# Tuning an antibody against a discoidin domain

The starting design is an antibody Fv that sits on a loop-rich face of its target, a discoidin domain-containing protein from the Terrabacteria group.

Target sequence: MPYSTATGGTTGTCGTSNLAQGRPASASSTENSGTPAGAAFDGNTGTRWASAWSDPQWLQVDLGVSRKICRVTLQWEAAYGKAFRLEASDDMNTWTPLYSTTTGTGGTQTLNVSGTGRYVRMTGTTRGTGYGYSLFEVQVYGTP

Starting design: VH: QITLKESGPTLVKPTQTLTLTCTFSGFSDPLSDSFVSWIRQPPGKALEWLASIGPEDFKTYNPSLKSRLTVTKDTSKNQVVLTMTNMDPVDTATYYCARLTMDREYYWGQGTLVTVSS VL: DIQMTQSPSSLSTSVGDRVTITCRASQDIRFSLAWYQQKPGKAPKLLIYDASLLQSGVASRFSGSGSGTDFTFTISSLQPEDVATYFCQQDFLFRLTFGQGTKLEIK

A model of the two together, with the target as the first chain:
Amino acid sequence: MPYSTATGGTTGTCGTSNLAQGRPASASSTENSGTPAGAAFDGNTGTRWASAWSDPQWLQVDLGVSRKICRVTLQWEAAYGKAFRLEASDDMNTWTPLYSTTTGTGGTQTLNVSGTGRYVRMTGTTRGTGYGYSLFEVQVYGTP
Amino acid sequence: QITLKESGPTLVKPTQTLTLTCTFSGFSDPLSDSFVSWIRQPPGKALEWLASIGPEDFKTYNPSLKSRLTVTKDTSKNQVVLTMTNMDPVDTATYYCARLTMDREYYWGQGTLVTVSS
Amino acid sequence: DIQMTQSPSSLSTSVGDRVTITCRASQDIRFSLAWYQQKPGKAPKLLIYDASLLQSGVASRFSGSGSGTDFTFTISSLQPEDVATYFCQQDFLFRLTFGQGTKLEIK
């Protein structure tokens, strides 16, 4: 099952509400005024965040309160991250890992993760194309 | 005034190497932040992409022509240079440079016709 | 390599008519498609990028739609100055390919 929430042994049910939708967002850069950070969290797959065309780049959302995070869905535009990580934080100073890869292929990725934080950040370290990083949507799910 | 000017020979003999230079002026963004592509168009035919060079020297080449092509960028001169080896009469075309900025503005040069004949 | 199949190859119609041109990609290119206008002796002019986004300064009668493999370009009401050849172009993964073009004429 490509979207299984089970990762071995007995676990709690991951929620189905996108905790990031409509939340304040920021980024290291934007390609232009038509591709702001908030467009990755607006629930509209016709809009996107896009970074400057360089490495590294990051995209971040403020969930408002600290949450237990169990799943993140990334809907990449063509400008995907080949190497990137997902991290969580309560203070934007200390970041703990949720996920990392050096072999990303873009598309829609559903990632089962385990962590706690108010802020969730994607940091791209090696872009997959000559553009930067671009995401139609980033969705964050947690446990109650 | 924004300009892109392709310069180089207009007549080349078969087997020779073509070197074309695109010189940019009037852009508010630096060349280091843009993608520049070389595209050619044989008379009466479709456009054919040759090579692109982008930020941090990211390069891509048309795979069918890759062994013949080199693209380089000199930001101090505001120039991008294309070299194409072993020219043949089928390579006769108008050669364009085009620049894509992060504002998604596409700027094309006027093109330069390169004729390959004995 | 990604092939772009454009149709029709030519089209003759009247001022005020709706014009539709299609492009099909040989593989999924998501939204990575642009539409260009080219008049004789001139460089191509970008009209539409990312499949549906209108380039700055381009008239609103031009539009684009589609995703994946099937894309449509539309002129809602043809004007005399729209006589040109129109091309689609994909740049998925920075390998650019162009459609063969559609020559648009006015009856």
């Amino acid at each position: 099952m490509p979207y299984s929430t089970a990762t071995g042994g007995t676990t709690g049910t991951c929620g189905t509400s996108n905790l990031a939708q409509g939340r304040p967002a920021s980024a290291s850069s934007t390609e232009n005024s038509g591709t702001p950070a908030g467009a990755a969290f607006d629930g509209n797959t016709g809009t996107r965040w896009a970074s400057a065309w360089s490495d590294p780049q990051w995209l971040q959302v403020d969930l408002g309160v600290s949450r237990k995070i169990c799943r993140v869905t990334l809907q990449w535009e063509a400008a995907y991250g080949k190497a990137f990580r997902l991290e969580a934080s309560d203070d934007m100073n200390t970041w703990t890992p949720l996920y990392s890869t050096t072999t990303g292929t873009g598309g829609t990725q559903t990632l089962n993760v385990s962590g706690t934080g108010r802020y969730v950040r994607m940091t791209g370290t090696t872009r997959g194309t000559g553009y930067g990083y671009s995401l139609f949507e980033v969705q964050v799910y947690g446990t109650p | 005034q924004i300009t892109l000017k392709e310069s180089g020979p207009t007549l080349v003999k078969p087997t020779q190497t073509l070197t074309l230079t695109c010189t940019f002026s009037g852009f508010s963004d630096p060349l280091s932040d843009s993608f520049v592509s070389w595209i050619r168009q044989p008379p009466g035919k479709a456009l054919e992409w040759l090579a692109s060079i982008g930020p941090e020297d990211f390069k891509t080449y048309n795979p069918s022509l890759k062994s013949r092509l080199t693209v380089t960028k000199d930001t101090s001169k505001n120039q991008v240079v294309l070299t194409m080896t072993n020219m043949d009469p089928v390579d006769t075309a108008t050669y364009y440079c085009a620049r894509l900025t992060m504002d998604r503005e596409y700027y094309w040069g006027q093109g330069t016709l390169v004729t390959v004949s004995s | 390599d990604i092939q772009m199949t454009q149709s029709p190859s030519s089209l003759s119609t009247s001022v005020g008519d709706r014009v539709t041109i299609t492009c099909r990609a040989s593989q999924d290119i998501r939204f990575s498609l642009a539409w260009y206008q080219q008049k004789p002796g001139k460089a191509p002019k970008l009209l539409i990028y990312d499949a549906s986004l209108l380039q700055s300064g381009v008239a609103s009668r031009f539009s684009g739609s589609g995703s994946g493999t099937d894309f449509t370009f539309t002129i809602s009401s043809l004007q005399p100055e729209d006589v040109a050849t129109y091309f689609c172009q994909q740049d998925f993964l920075f390998r650019l390919t162009f459609g063969q073009g559609t020559k648009l004429e006015i009856k």

The heavy chain gathers around target W53 and forms salt bridges with target E31 and R127. The light chain meets target R48, A78 and F136, and both chains touch the target loop from T129 to Y131. Numbering runs sequentially along each chain.

Nothing here has been assayed: the structures and all effects on binding are a model's predictions. Each mutant is compared with the parent, the best design so far.

## 1. What does tryptophan do at heavy 33?

The swap is D to W at heavy position 33, where aspartate only grazes target W53. The mutant scores far below the parent. It has no reliable pose, so contacts cannot explain why, though the large ring may not fit.

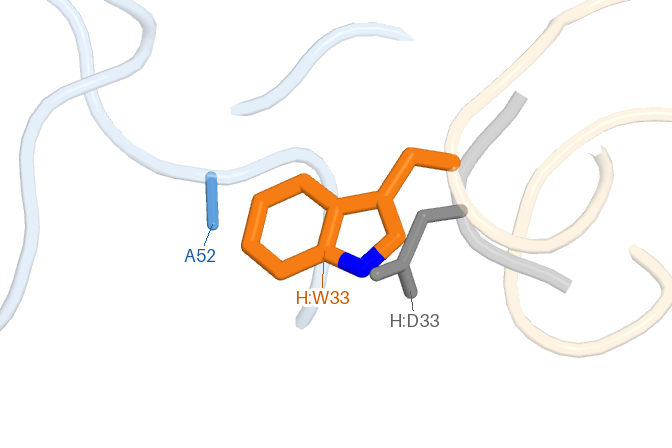
Heavy D33W near target A52, with the old side chain gray, the new one orange and the target blue. Dashes in these pictures mark polar contacts in a single prediction; a bond that most other predictions lack is treated as absent in the text.

## 2. How do glycine at heavy 34 and isoleucine at heavy 104 fare?

S to G at heavy position 34 comes with R to I at heavy position 104. The serine brushes target W53, while the arginine pairs with target E31 near the like-charged target R48.

This is a poorer predicted binder. Glycine still brushes target W53, and isoleucine hardly reaches target E31 and N32. The lost salt bridge may matter, but the swaps cannot be separated.

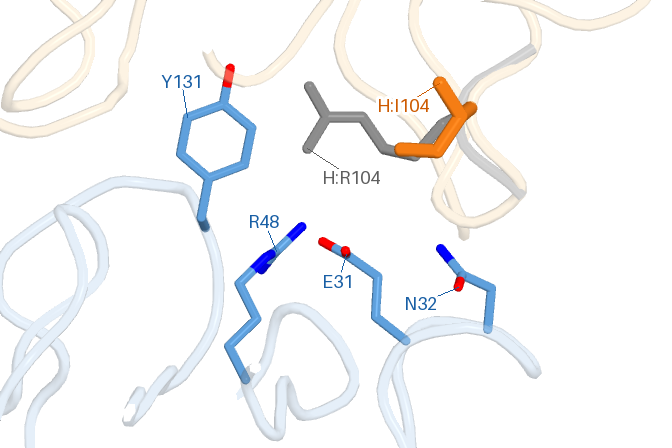
Heavy R104I with target E31, N32, R48 and Y131.

## 3. What about histidine at heavy 35 and arginine at heavy 102?

This mutant combines F to H at heavy position 35 with M to R at heavy position 102. The phenylalanine rests on target W53 and G130, the methionine on target E31, A52 and W53.

It scores above the parent, and both swaps carry forward. Histidine makes only faint contact, while arginine keeps methionine's packing and backbone hydrogen bond to target N32. The light chain gains contacts with target T129, Y131 and F136. Positive charge beside target E31 plausibly helps, though neither swap is tested alone.

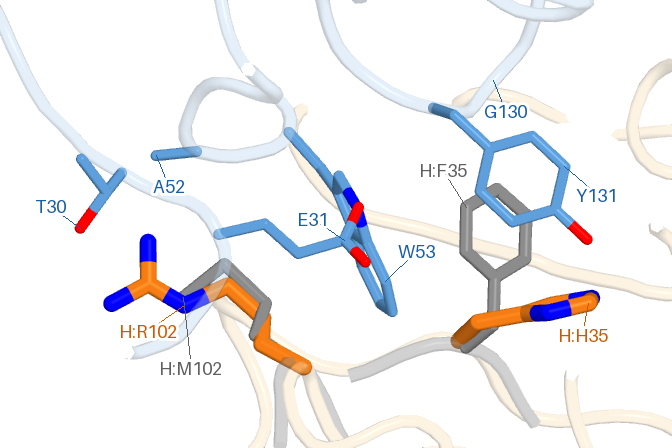
Heavy M102R and F35H with target E31, A52, W53, G130 and Y131.

## 4. What happens when the charge at heavy 56 flips?

E to R at heavy position 56 replaces a glutamate that touches target S54 and forms a salt bridge with target R127, close to the acidic target D55. The swap is computed to be strongly unfavorable. No dependable pose emerges, but repulsion from target R127 is a likely cause.

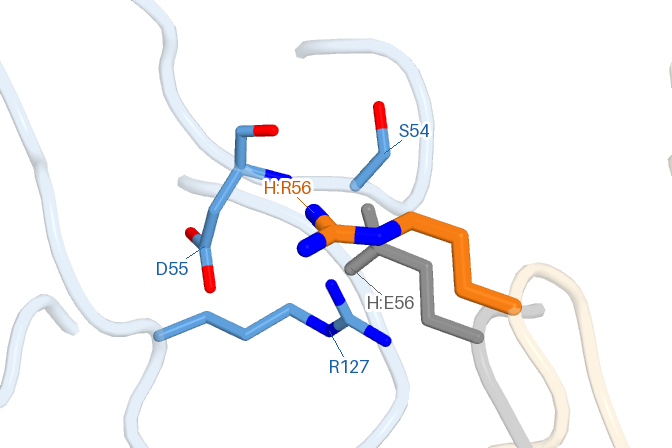
Heavy E56R overlaid on the parent's pose, with target S54, D55 and R127.

## 5. Does valine suit heavy 104?

R to V at heavy position 104 replaces the arginine that pairs with target E31 and now also leans on target Y131. The mutant is a far poorer predicted binder and cannot be placed with confidence. Together with the isoleucine mutant, this suggests that short, branched hydrophobic residues are ill suited to this polar spot.

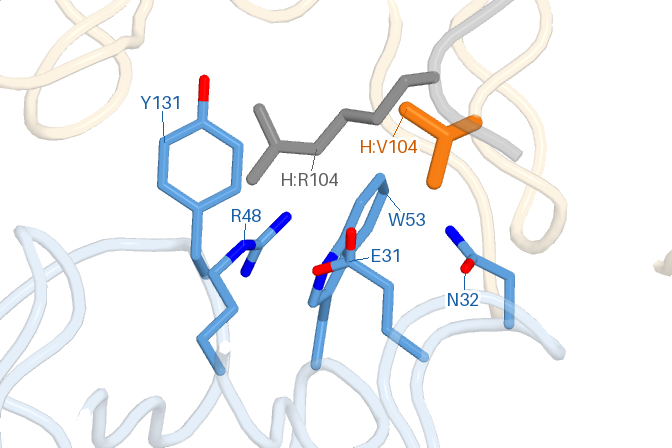
Heavy R104V overlaid on the parent's pose, with target E31, R48 and Y131.

## 6. What does a larger ring do at heavy 58?

The swap is F to W at heavy position 58, where phenylalanine lies against target T129 and G130. The result is a better predicted binder and becomes the parent. Tryptophan spans target R127, G128, T129 and G130. Glycines leave the backbone accessible, which probably suits a broad, flat ring.

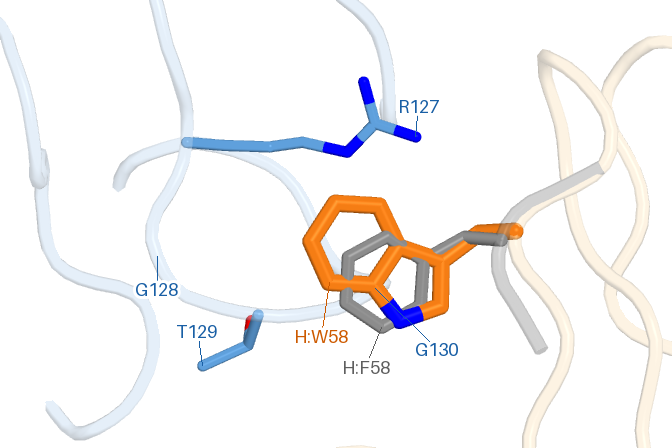
Heavy F58W with target R127 through G130.

## 7. Does a methyl group matter at heavy 101?

T to S at heavy position 101 trims a residue that just skims target W53. The mutant scores about level with the parent, which stays. Serine is equally peripheral, so the methyl seems to contribute little.

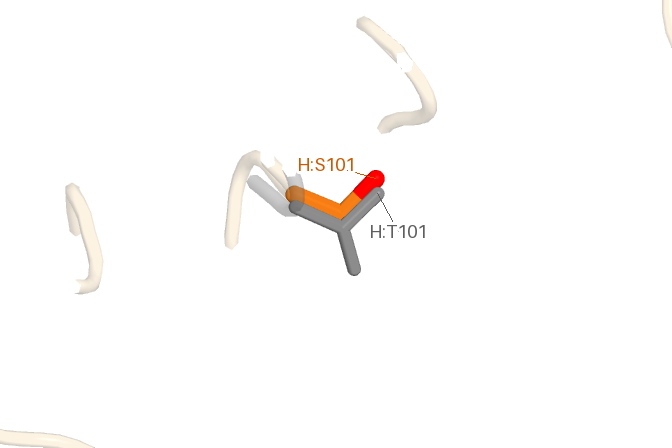
Heavy T101S, with no target residue close enough to draw.

## 8. How does arginine fare at light 32?

S to R at light position 32 replaces a serine with no consistent target contact. The mutant scores far above the parent and takes its place.

Arginine forms a salt bridge with target E77 and lies against target A78 and Y131, while light F31 gains contact with target F136. These gains apparently outweigh both the nearby positive charge of target R48 and the loss of heavy R104's salt bridge to target E31.

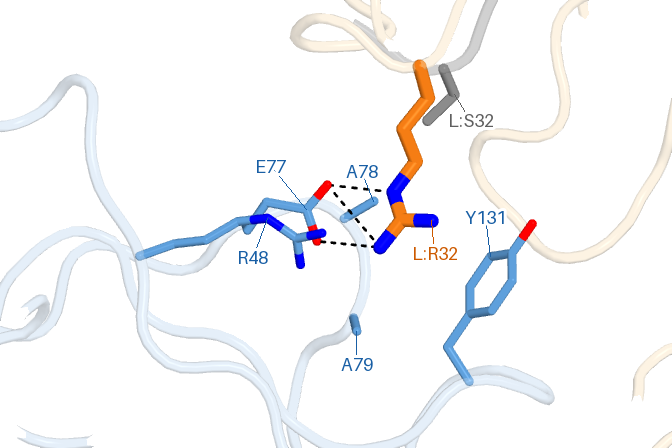
Light S32R with target R48, E77, A78 and Y131.

## 9. What about serine at heavy 58 and glutamine at heavy 103?

W to S at heavy position 58 accompanies D to Q at heavy position 103. The tryptophan covers target R127 through G130, and the aspartate grazes target N32.

The pair is computed to be strongly unfavorable. Both new residues make scant contact, although heavy H35 gains a hydrogen bond to the target G130 backbone. Losing the ring is the likeliest cause, but glutamine may contribute.

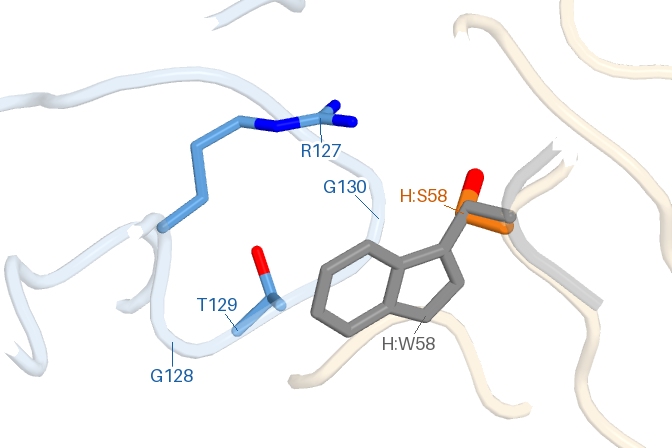
Heavy W58S with target R127 through G130.

## 10. Does glutamine suit heavy 102?

The swap is R to Q at heavy position 102. In this parent, arginine hydrogen-bonds to the backbone of target T30 and E31 and rests against target E31, A52 and W53.

The mutant scores below the parent. Glutamine keeps contact with target E31, N32 and W53 but loses those hydrogen bonds and target A52, probably because it is shorter.

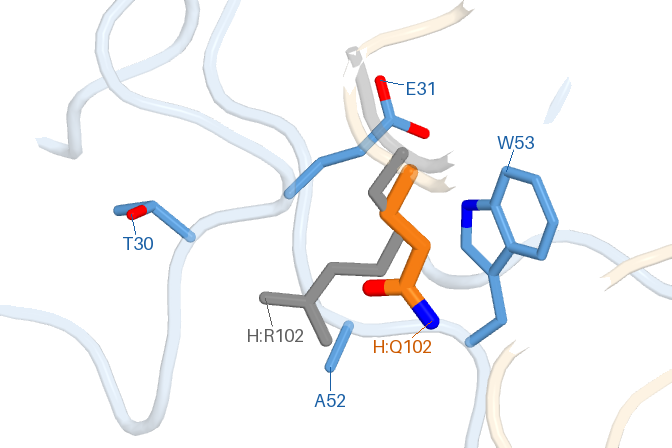
Heavy R102Q with target T30, E31, A52 and W53.

## 11. How do lysine at light 32 and tryptophan at light 94 fare?

R to K at light position 32 joins F to W at light position 94. The arginine engages target E77, A78 and Y131, the phenylalanine target G130 and Y131.

This is a far poorer predicted binder. Lysine keeps the salt bridge and tryptophan shifts to target T129, but neither packs against target Y131, and light D91 loses its backbone hydrogen bond there. That looser fit may explain the drop despite new heavy chain contacts, though each swap's share is unknown.

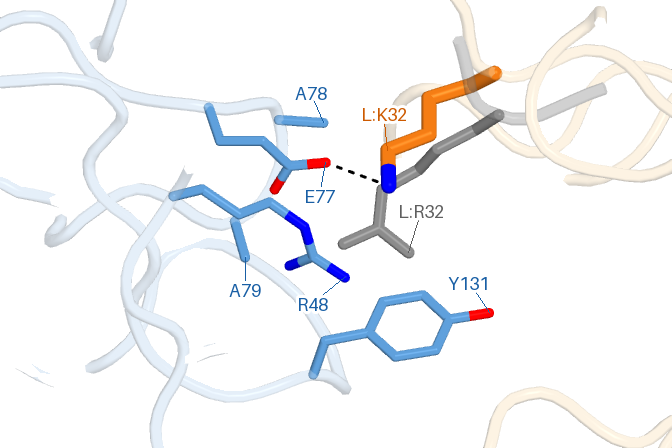
Light R32K with target R48, E77, A78 and Y131.

## 12. What does tyrosine do at light 32?

R to Y at light position 32 changes only the arginine that meets target E77, A78 and Y131. The swap is computed to be unfavorable. Tyrosine touches the same residues, but a hydrogen bond replaces the salt bridge, and light R30 and F31 lose target F136. Packing apparently cannot substitute for charge here.

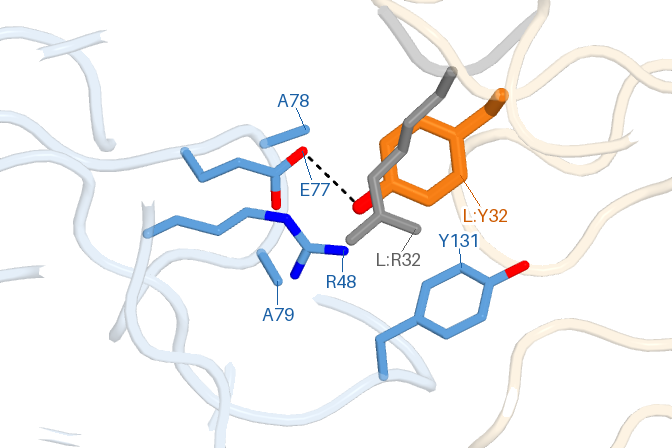
Light R32Y with target R48, E77, A78 and Y131.

## 13. What about phenylalanine at heavy 55 and lysine at light 32?

P to F at heavy position 55 comes with R to K at light position 32, the partner of target E77. The proline sits against target W53, and its backbone hydrogen-bonds to target R127.

The mutant scores far below the parent, with no trustworthy pose to inspect. Replacing rigid proline could reshape the loop, and lysine may also be costly.

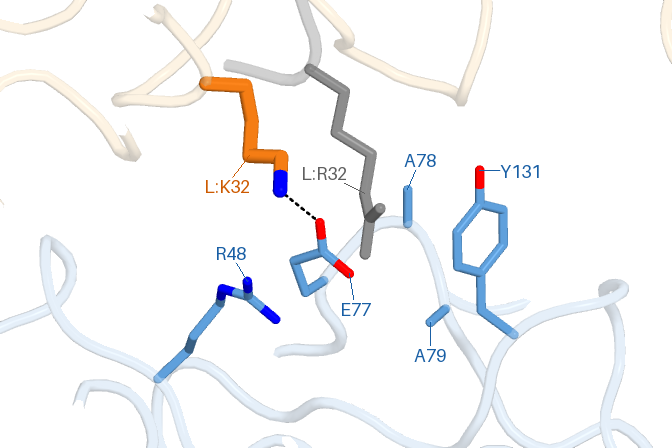
Light R32K with target R48, E77, A78 and Y131.

## 14. Does lysine suit heavy 102?

R to K at heavy position 102 keeps the charge of the arginine contacting target T30, E31, A52 and W53. The mutant is a poorer predicted binder. Lysine retains target E31 and N32 but loses the side-chain hydrogen bonds and the packing against target A52 and W53. As with glutamine, arginine's long reach and flat tip seem to be what is missing.

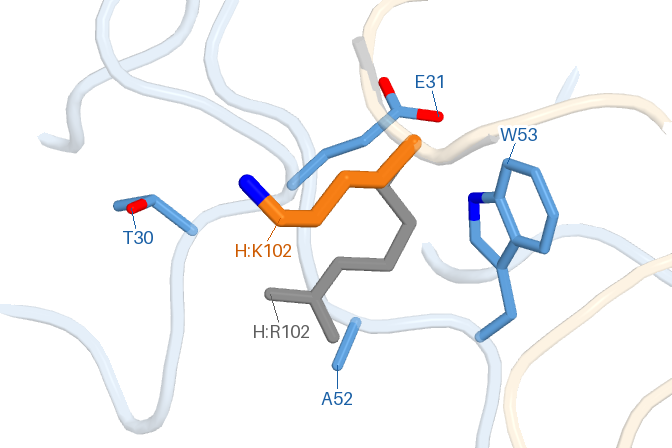
Heavy R102K with target T30, E31, A52 and W53.

## 15. How do valine at light 32 and threonine at light 94 fare?

R to V at light position 32 and F to T at light position 94 replace two residues resting on target Y131. The pair is computed to be unfavorable. Valine loses the salt bridge to target E77 and scarcely reaches target A78, while threonine touches target T129 and Y131. Valine's short reach is a plausible cause, but the swaps are entangled.

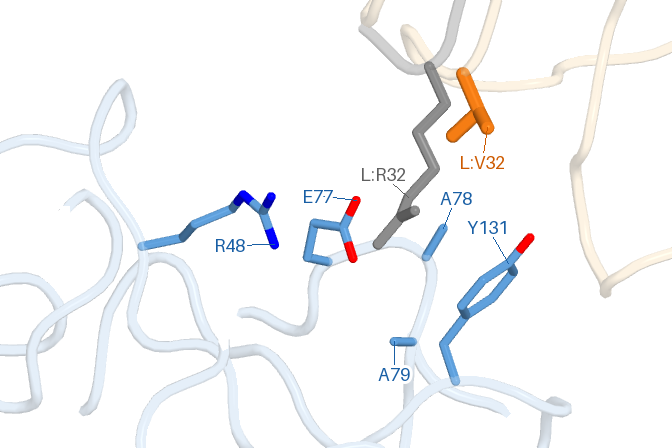
Light R32V with target R48, E77, A78 and Y131.

## 16. What does phenylalanine do at light 93?

L to F at light position 93 replaces a leucine in glancing contact with target A78, T129 and Y131. Predicted binding is essentially unchanged, and the parent stays. The ring merely brushes target Y80, T129 and Y131, so it probably adds little.

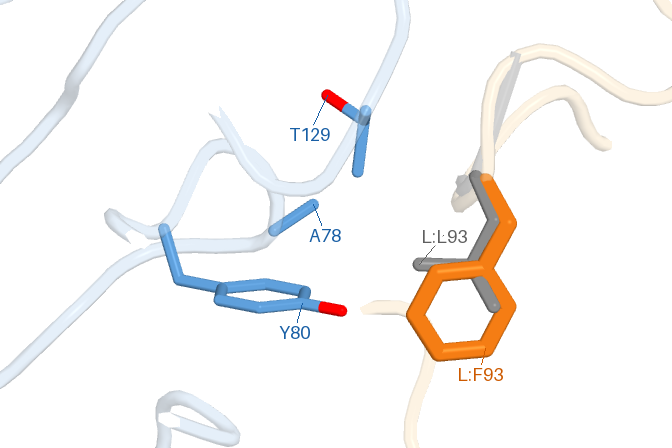
Light L93F with target A78, Y80 and T129.

## What this target wants

The best design is mutant 8, a far better predicted binder than the start, with a confidently modelled interface. It carries heavy F35H, F58W and M102R, plus light S32R.

Final design: VH: QITLKESGPTLVKPTQTLTLTCTFSGFSDPLSDSHVSWIRQPPGKALEWLASIGPEDWKTYNPSLKSRLTVTKDTSKNQVVLTMTNMDPVDTATYYCARLTRDREYYWGQGTLVTVSS VL: DIQMTQSPSSLSTSVGDRVTITCRASQDIRFRLAWYQQKPGKAPKLLIYDASLLQSGVASRFSGSGSGTDFTFTISSLQPEDVATYFCQQDFLFRLTFGQGTKLEIK

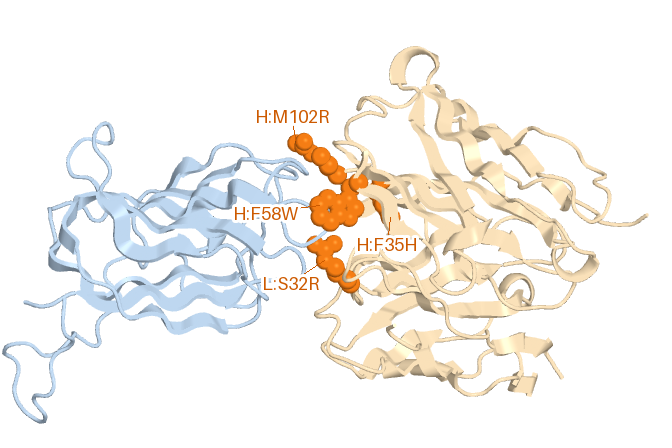
The final complex, with the target pale blue, the binder pale orange and the changed side chains as orange spheres.

The predictions favor arginine at light 32 and heavy 102, where it combines polar bonds with packing: the first at target E77 and Y131, the second at target E31 and W53. They also favor a broad aromatic ring at heavy 58, along the target's glycine-rich loop.

They support keeping the acidic heavy E56 opposite target R127. Heavy P55 and the aromatic light F94 also look worth keeping, though both are changed only in paired swaps. Heavy 101 and light 93 tolerate the modest changes tried.

They disfavor tryptophan at heavy 33, positive charge at heavy 56 and branched hydrophobic residues at heavy 104, even though that position's salt bridge appears dispensable. Lysine looks like a poor stand-in for either new arginine, suggesting that shape matters here along with charge.